The target is a TlpA disulfide reductase family protein from an unclassified Halobacteriovorax.

Target sequence: MKKVLFLILLFVIKTTSAYTPKEFSLNTFNSNESVTLKSLRGKKTLINFWATWCTSCVQEIPELHSLKKSNKSSQYNFIAISAGDSEKKVKKFIKRYKFNYKILMDKDSKVTKSWGIDSLPVTIVLGEDGSIIYSDTKPPQVLP

Starting minibinder: QGGLSRQGRRLLREQERAYREKMAAVAPALAALPVAAAAEADAEVTMRLYVKFYKELHDNGVSREERELVLDQLDEVVEPGEERRRRARLRAQQ

In silico complex, binder last:
């Protein structure tokens, strides 16, 4: 009884870290253009949640760039959501690291938090219908 | 105006000493990086240089604020080379 309850508790803990896509409208960096989650339907989407202060986010940039160069890349929208950064900080980051994803500005981190993301980075891949087909703290090695 | 207290000046000197010690520890790794070559190279090489610089600073305990100061200095070395290549490309298109 107690050992079974302990195993069930460990199993429940492991399964509670699912991310939940919520509708959003975010401005593109350095633009009046806004992007909604709904507008990404019809194509697969890789979403990278990141911030300029995030050490692991900096370390992932080569891998994220490699995904955009892959054979399947034309089937995907590639976006990166900046959590809590100013445009000034994002501009400097892009210039230094040559980060070539389309950047959406989540200046108050509300969208990031609404998806249940409490630590960065997170990479999520949405299918054409908006369903999650990949989610992890690291990017996929190949586009799914 | 009201200058720093005696205790405040001591703490500032201790912070500066700690910073110099961290920079001395990381200096060999930073010196091995191809900064001059990256300033004359393409975006991929530049990106990898900055990623490595950031990692070396972080792994050696250089604070976020201190890393930004160091990276600002690296910007001053890299940006003139990038601007020279941009101008050269524009002239070649005329």
């Amino acid at each position: 009884m107690k050992k079974v309850l302990f195993l069930i508790l460990l199993f429940v803990i492991k399964t509670t870290s699912a991310y939940t896509p919520k509708e959003f409208s975010l401005n593109t960096f350095n633009s009046n253009e806004s992007v909604t989650l709904k507008s990404l339907r019809g194509k697969k989407t890789l979403i990278n949640f990141w911030a300029t202060w995030c050490t692991s986010c900096v370390q992932e940039i080569p891998e994220l760039h490699s995904l955009k160069k892959s054979n399947k890349s034309s089937q995907y929208n590639f976006i990166a959501i900046s959590a809590g950064d100013s445009e000034k900080k994002v501009k400097k980051f892009i210039k230094r690291y040559k980060f070539n994803y389309k950047i959406l500005m989540d200046k108050d981190s509300k969208v990031t938090k609404s998806w249940g993301i409490d630590s960065l980075p997170v990479t999520i891949v949405l299918g054409e219908d908006g369903s999650i087909i990949y989610s992890d703290t690291k990017p996929p090695q190949v586009l799914p | 105006q009201g200058g720093l207290s005696r205790q405040g000046r001591r703490l500032l000197r201790e912070q500066e000493r700690a910073y110099r010690e961290k920079m001395a520890a990381v200096a060999p790794a930073l010196a091995a990086l191809p900064v001059a070559a990256a300033a004359e190279a393409d975006a991929e090489v530049t990106m990898r240089l900055y990623v490595k610089f950031y990692k070396e600073l972080h792994d050696n305990g250089v604070s976020r604020e201190e890393r930004e100061l160091v990276l600002d200095q690296l910007d001053e070395v890299v940006e003139p080379g990038e601007e020279r290549r941009r101008r050269a490309r524009l002239r070649a298109q005329q």

All structures here are modeled, so every effect on binding is a prediction rather than a measurement.

## Position 55

What happens if we mutate the binder's lysine 55 to glutamine? Predicted affinity is about the same. Lys55, in helix 2, rests against the target's Gln59, while glutamine only grazes it, suggesting that this contact contributes little. The starting design remains the parent, the best design so far and the basis for the next variant.

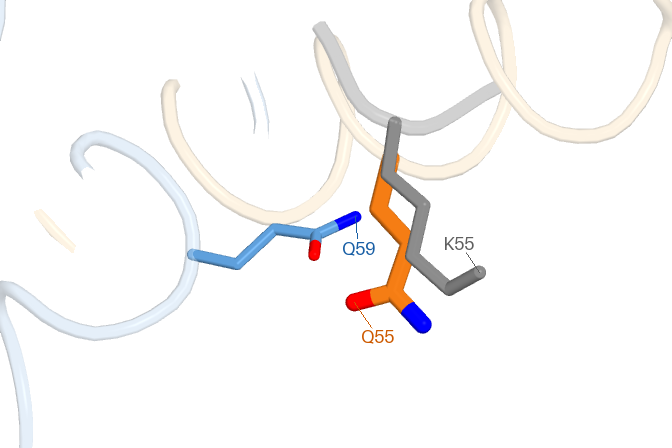
Lysine 55 to glutamine beside the target's Gln59, with the old side chain gray, the new one orange and target residues blue. Each close-up shows one of several predicted models, with close polar atoms joined by dashes; only those that persist from model to model count as bonds in the text.

## Positions 43, 50 and 72

How about alanine 43 to serine, tyrosine 50 to tryptophan and aspartate 72 to glutamine? The variant underperforms badly in silico, with no reliable binding mode. In the parent, Ala43 touches the target's Lys98, Tyr50 lies against Arg96 and Tyr97, and Asp72 forms salt bridges with Lys92 and Arg96. Lost charge or added bulk could be responsible.

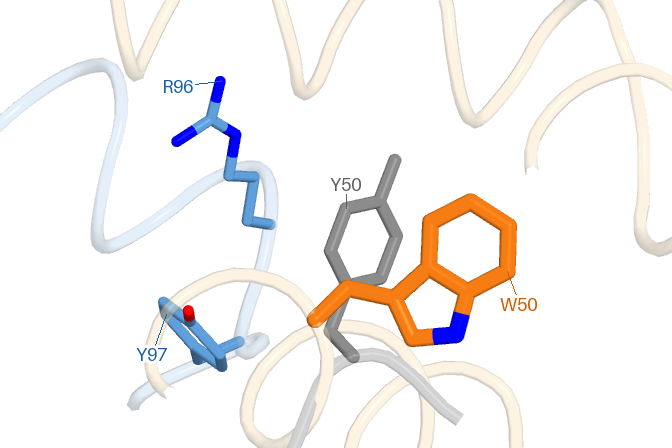
Tyrosine 50 to tryptophan, overlaid on the parent's pose by the target's Arg96 and Tyr97.

## Positions 43, 71 and 82

What do alanine 43 to glutamine, leucine 71 to arginine and glutamate 82 to aspartate do together? Predicted affinity is much lower, and the model cannot place the binder with confidence. The parent's Ala43 and Glu82 meet the target's Lys98, and Leu71 leans on Arg96. A positive charge beside Arg96 is a plausible problem, though it is not tested alone.

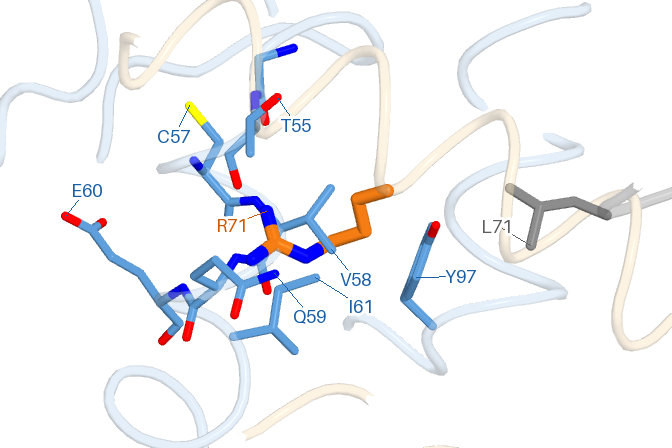
Leucine 71 to arginine, overlaid on the parent's pose near the target's Thr55, Val58, Gln59 and Tyr97.

## Position 50

What about tyrosine 50 to leucine alone? This is expected to reduce affinity sharply. Leucine still reaches the target's Tyr97 but loses Arg96, and the binder's Ala43 and Thr46 let go of Lys98. A flat aromatic ring probably covers this patch better than a short, branched side chain.

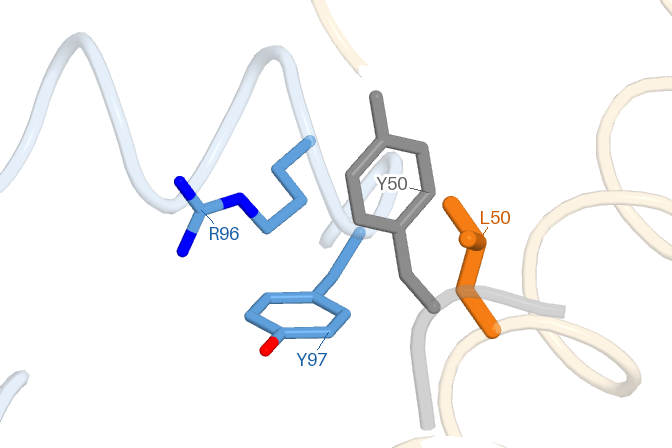
Tyrosine 50 to leucine, with the target's Arg96 and Tyr97.

## Positions 54, 71 and 79

How does the binder respond to tyrosine 54 to aspartate, leucine 71 to phenylalanine and glutamate 79 to aspartate? Predicted affinity is much higher, and this variant becomes the parent.

Asp54 keeps tyrosine's contact with the target's Val58 but gives up its hydrogen bond to Thr55, while the binder's Val51 gains a backbone hydrogen bond to Gln59. In helix 3, Phe71 takes over leucine's contact with the target's Arg96, and Asp79 loses the salt bridge to Lys95. A smaller residue 54 may let helix 2 settle closer, and an aromatic ring can suit arginine's flat, charged end, but neither effect is isolated.

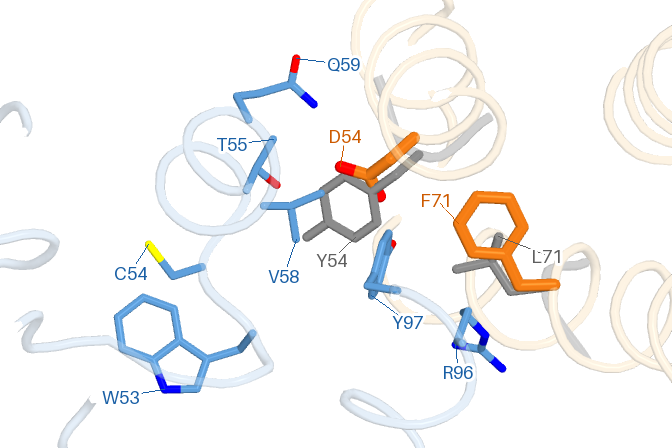
Tyrosine 54 to aspartate and leucine 71 to phenylalanine, near the target's Thr55, Val58, Arg96 and Tyr97.

## Position 72

What does aspartate 72 to proline do? The predicted effect is strongly negative, and no dependable pose emerges. Proline removes the charge that pairs with the target's Lys92 and Arg96. Lacking a backbone amide hydrogen, it may also distort helix 3.

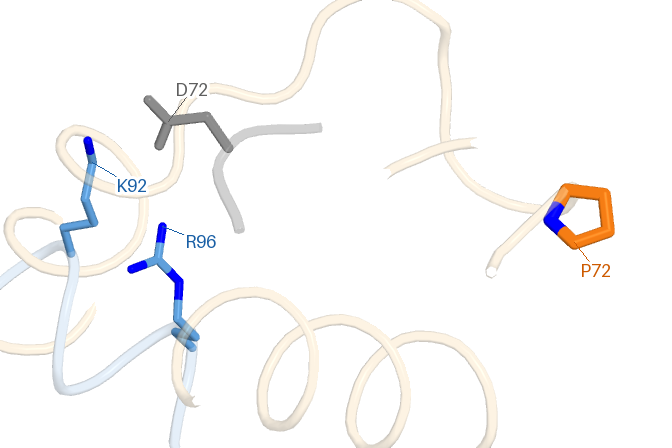
Aspartate 72 to proline, overlaid on the parent's pose beside the target's Lys92 and Arg96.

## Position 58

And histidine 58 to serine? Predicted affinity is far lower. The binder's His58 sits against the target's Thr55, which serine hardly reaches, and the hydrogen bond from the binder's Val51 to Gln59 disappears too. The ring may help seat this end of helix 2.

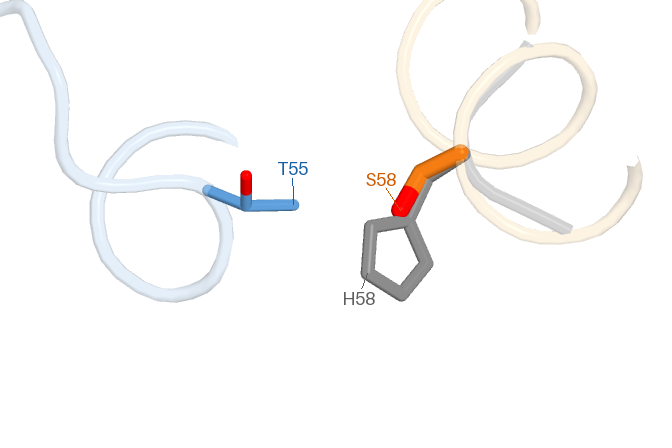
Histidine 58 to serine, next to the target's Thr55.

## Positions 51, 64 and 71

What follows from valine 51 to leucine, arginine 64 to methionine and phenylalanine 71 to methionine? The predicted effect is roughly neutral, so the parent stays. Met64 and Met71 preserve the contacts with the target's Trp53 and Arg96, and Leu51 keeps most of valine's. The binder's Met47 loses Ile61 and Pro62, while Asp75 lies closer against Arg96. Gains and losses may be canceling out.

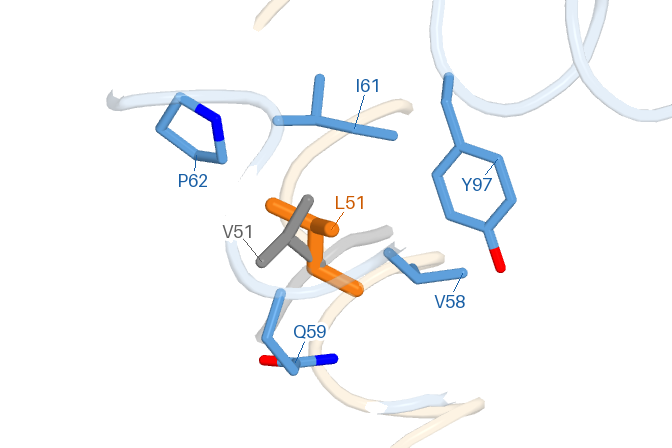
Valine 51 to leucine, among the target's Val58, Gln59, Ile61, Pro62 and Tyr97.

## Position 51

What if we change valine 51 to serine? This variant underperforms by a wide margin in silico. Valine nestles among the target's Val58, Gln59, Pro62 and Tyr97. Serine retains only the backbone hydrogen bond to Gln59, so the site appears to need a nonpolar side chain to fill it.

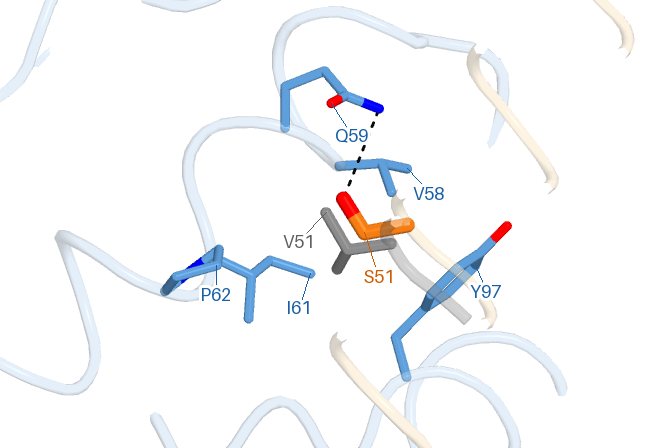
Valine 51 to serine, facing the target's Val58, Gln59, Pro62 and Tyr97.

## Position 79

What is the effect of aspartate 79 to glutamate? This return to the starting residue is expected to enhance affinity, and it is carried forward in the new parent. Aspartate has no lasting contact with the target, whereas glutamate, one carbon longer, reaches Lys95 and forms a salt bridge. The binder's Glu82 also regains its bridge to Lys98. With the charge unchanged, reach is the likely explanation.

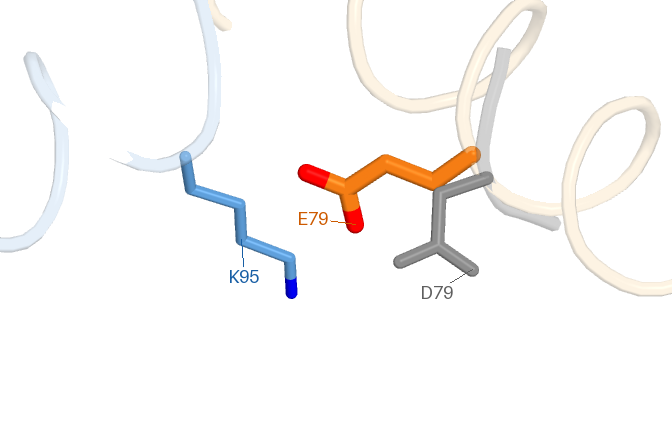
Aspartate 79 to glutamate, beside the target's Lys95.

## Position 51 again

How does valine 51 to leucine fare by itself? Predicted affinity is much lower. Leucine touches the same target residues, but the binder's Met47 loses Ile61 and Pro62, and Thr46 loses Lys98. Extra bulk may displace these neighbors. However, Met47 lost the same contacts in the earlier, neutral Leu51 variant, so the cost seems to depend on the surrounding sequence.

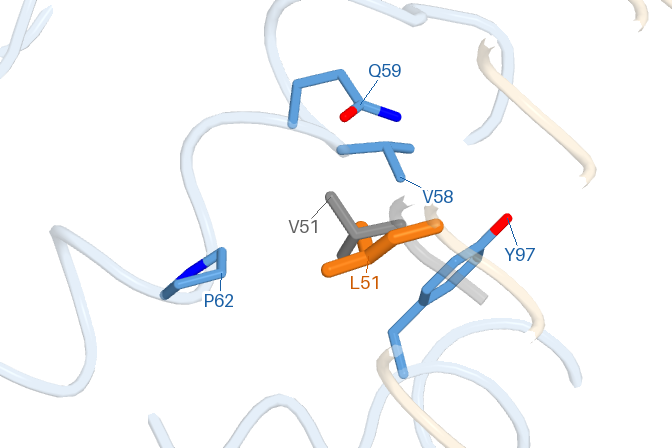
Valine 51 to leucine, with the target's Val58, Gln59, Pro62 and Tyr97.

## Position 54

What about aspartate 54 to glutamine? The predicted effect is severely negative, leaving the binder without a credible pose. Asp54 touches the target's Val58, and glutamine is longer and uncharged. The contacts do not explain so large a drop, since the starting design docks with a bulky, neutral tyrosine here.

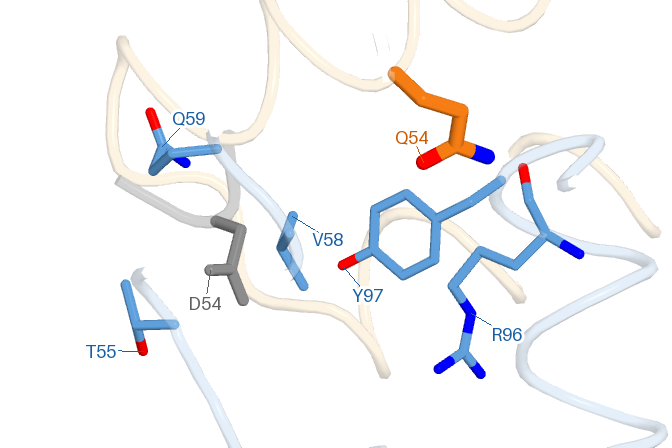
Aspartate 54 to glutamine, overlaid on the parent's pose near the target's Thr55, Val58 and Tyr97.

## Position 50 again

What does tyrosine 50 to tryptophan do alone? It is expected to reduce affinity greatly. Tryptophan still meets the target's Arg96 and Tyr97, but the binder's Val51 loses its hydrogen bond to Gln59 and its contact with Tyr97. Taken with the leucine result, this suggests that both ring character and size matter.

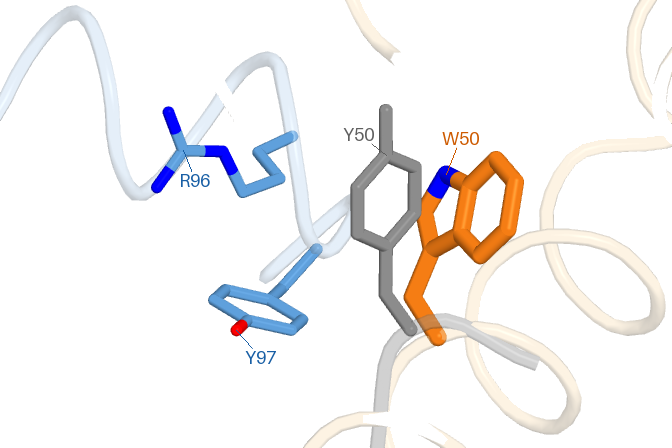
Tyrosine 50 to tryptophan, against the target's Arg96 and Tyr97.

## Positions 51, 55 and 75

What comes of valine 51 to alanine, lysine 55 to valine and aspartate 75 to serine? The combination underperforms heavily in silico. Val55 maintains contact with the target's Gln59, but Ala51 only brushes Val58 and Tyr97, and Ser75 gives up the salt bridge to Arg96. Either the underfilled site or the missing charge could account for the drop.

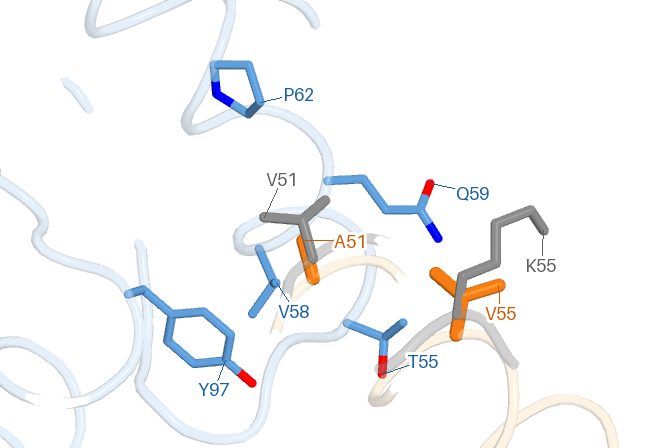
Valine 51 to alanine and lysine 55 to valine, near the target's Val58, Gln59, Pro62 and Tyr97.

## Position 75

And aspartate 75 to glutamine? Predicted affinity is far lower. The salt bridge to the target's Arg96 gives way to faint contact with Lys95 and Arg96, and the binder's Asp72 loses its own bridge to Arg96. New hydrogen bonds elsewhere do not compensate, which points to a need for negative charge here.

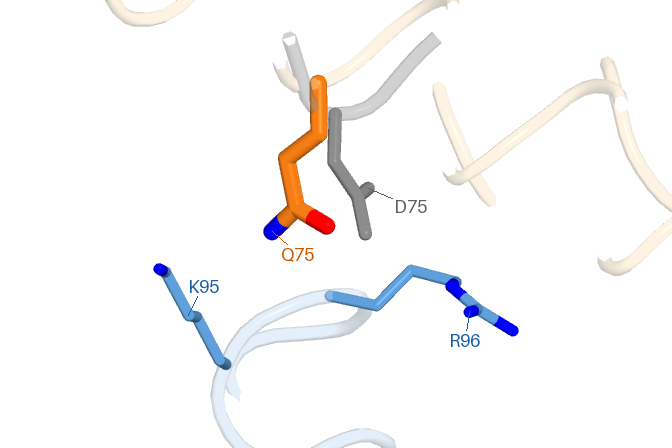
Aspartate 75 to glutamine, beside the target's Lys95 and Arg96.

## Positions 20, 52 and 71

How about arginine 20 to proline, lysine 52 to arginine and phenylalanine 71 to leucine? The predicted effect is strongly negative. Positions 20 and 52 make no persistent target contact before or after, and Leu71 still touches the target's Arg96. Yet the binder's Val51 loses Val58, Pro62 and its hydrogen bond to Gln59. The missing ring or a proline disturbing helix 1 might be the cause.

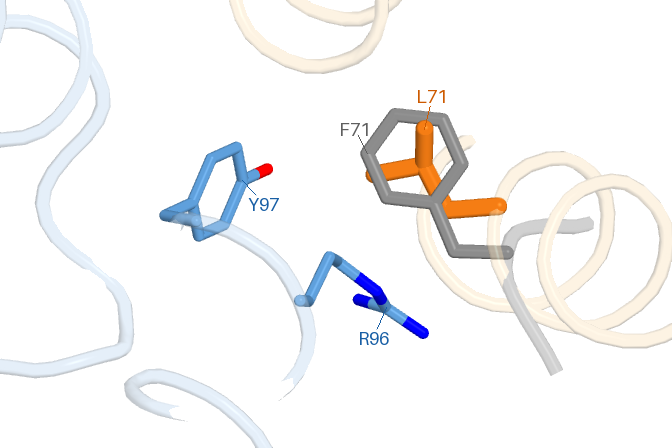
Phenylalanine 71 to leucine, near the target's Arg96 and Tyr97.

## Positions 43, 54 and 72

What happens with alanine 43 to valine, aspartate 54 to glutamate and aspartate 72 to phenylalanine? Predicted affinity is lower. Val43 still meets the target's Lys98, and Glu54 adds hydrogen bonds to Thr55 and Tyr97. Phe72, however, abandons the salt bridges to Lys92 and Arg96, a loss that may outweigh those additions.

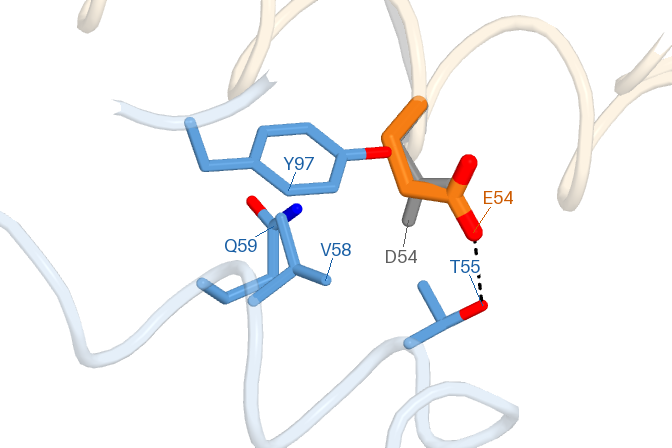
Aspartate 54 to glutamate, among the target's Thr55, Val58, Gln59 and Tyr97.

## The resulting design

The best design carries tyrosine 54 to aspartate and leucine 71 to phenylalanine, with Glu79 restored. It far outperforms the starting binder in silico, and its interface is modeled with confidence.

Final sequence: QGGLSRQGRRLLREQERAYREKMAAVAPALAALPVAAAAEADAEVTMRLYVKFDKELHDNGVSREERELVFDQLDEVVEPGEERRRRARLRAQQ

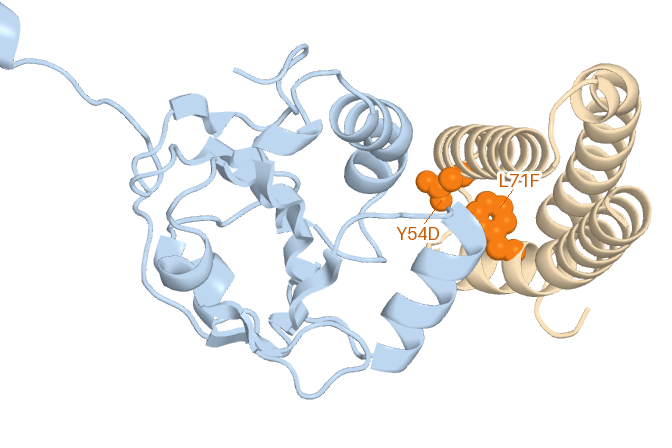
The final complex, with the target pale blue, the binder pale orange and side chains that differ from the start as orange spheres.

## What this target wants

On helix 2, the predictions favor a close fit against the target's Val58, Gln59, Pro62 and Tyr97. Valine suits binder position 51 and tyrosine suits 50, supported by Met47 and by His58 against the target's Thr55. Position 55 appears more tolerant. Asp54 and Phe71 are favored as a pair, though their separate contributions are unresolved.

On helix 3, the predictions favor acids facing the target's Lys92, Lys95, Arg96 and Lys98. The binder's Glu68, Asp72, Asp75, Glu79 and Glu82 supply them, with glutamate's extra length preferred at 79.

The models argue against neutralizing positions 72 or 75, shrinking His58, changing the size of residues 50 or 51, and placing glutamine at 54. Proline within a helix and positive charge beside the target's Arg96 also look risky, although the evidence there is less direct.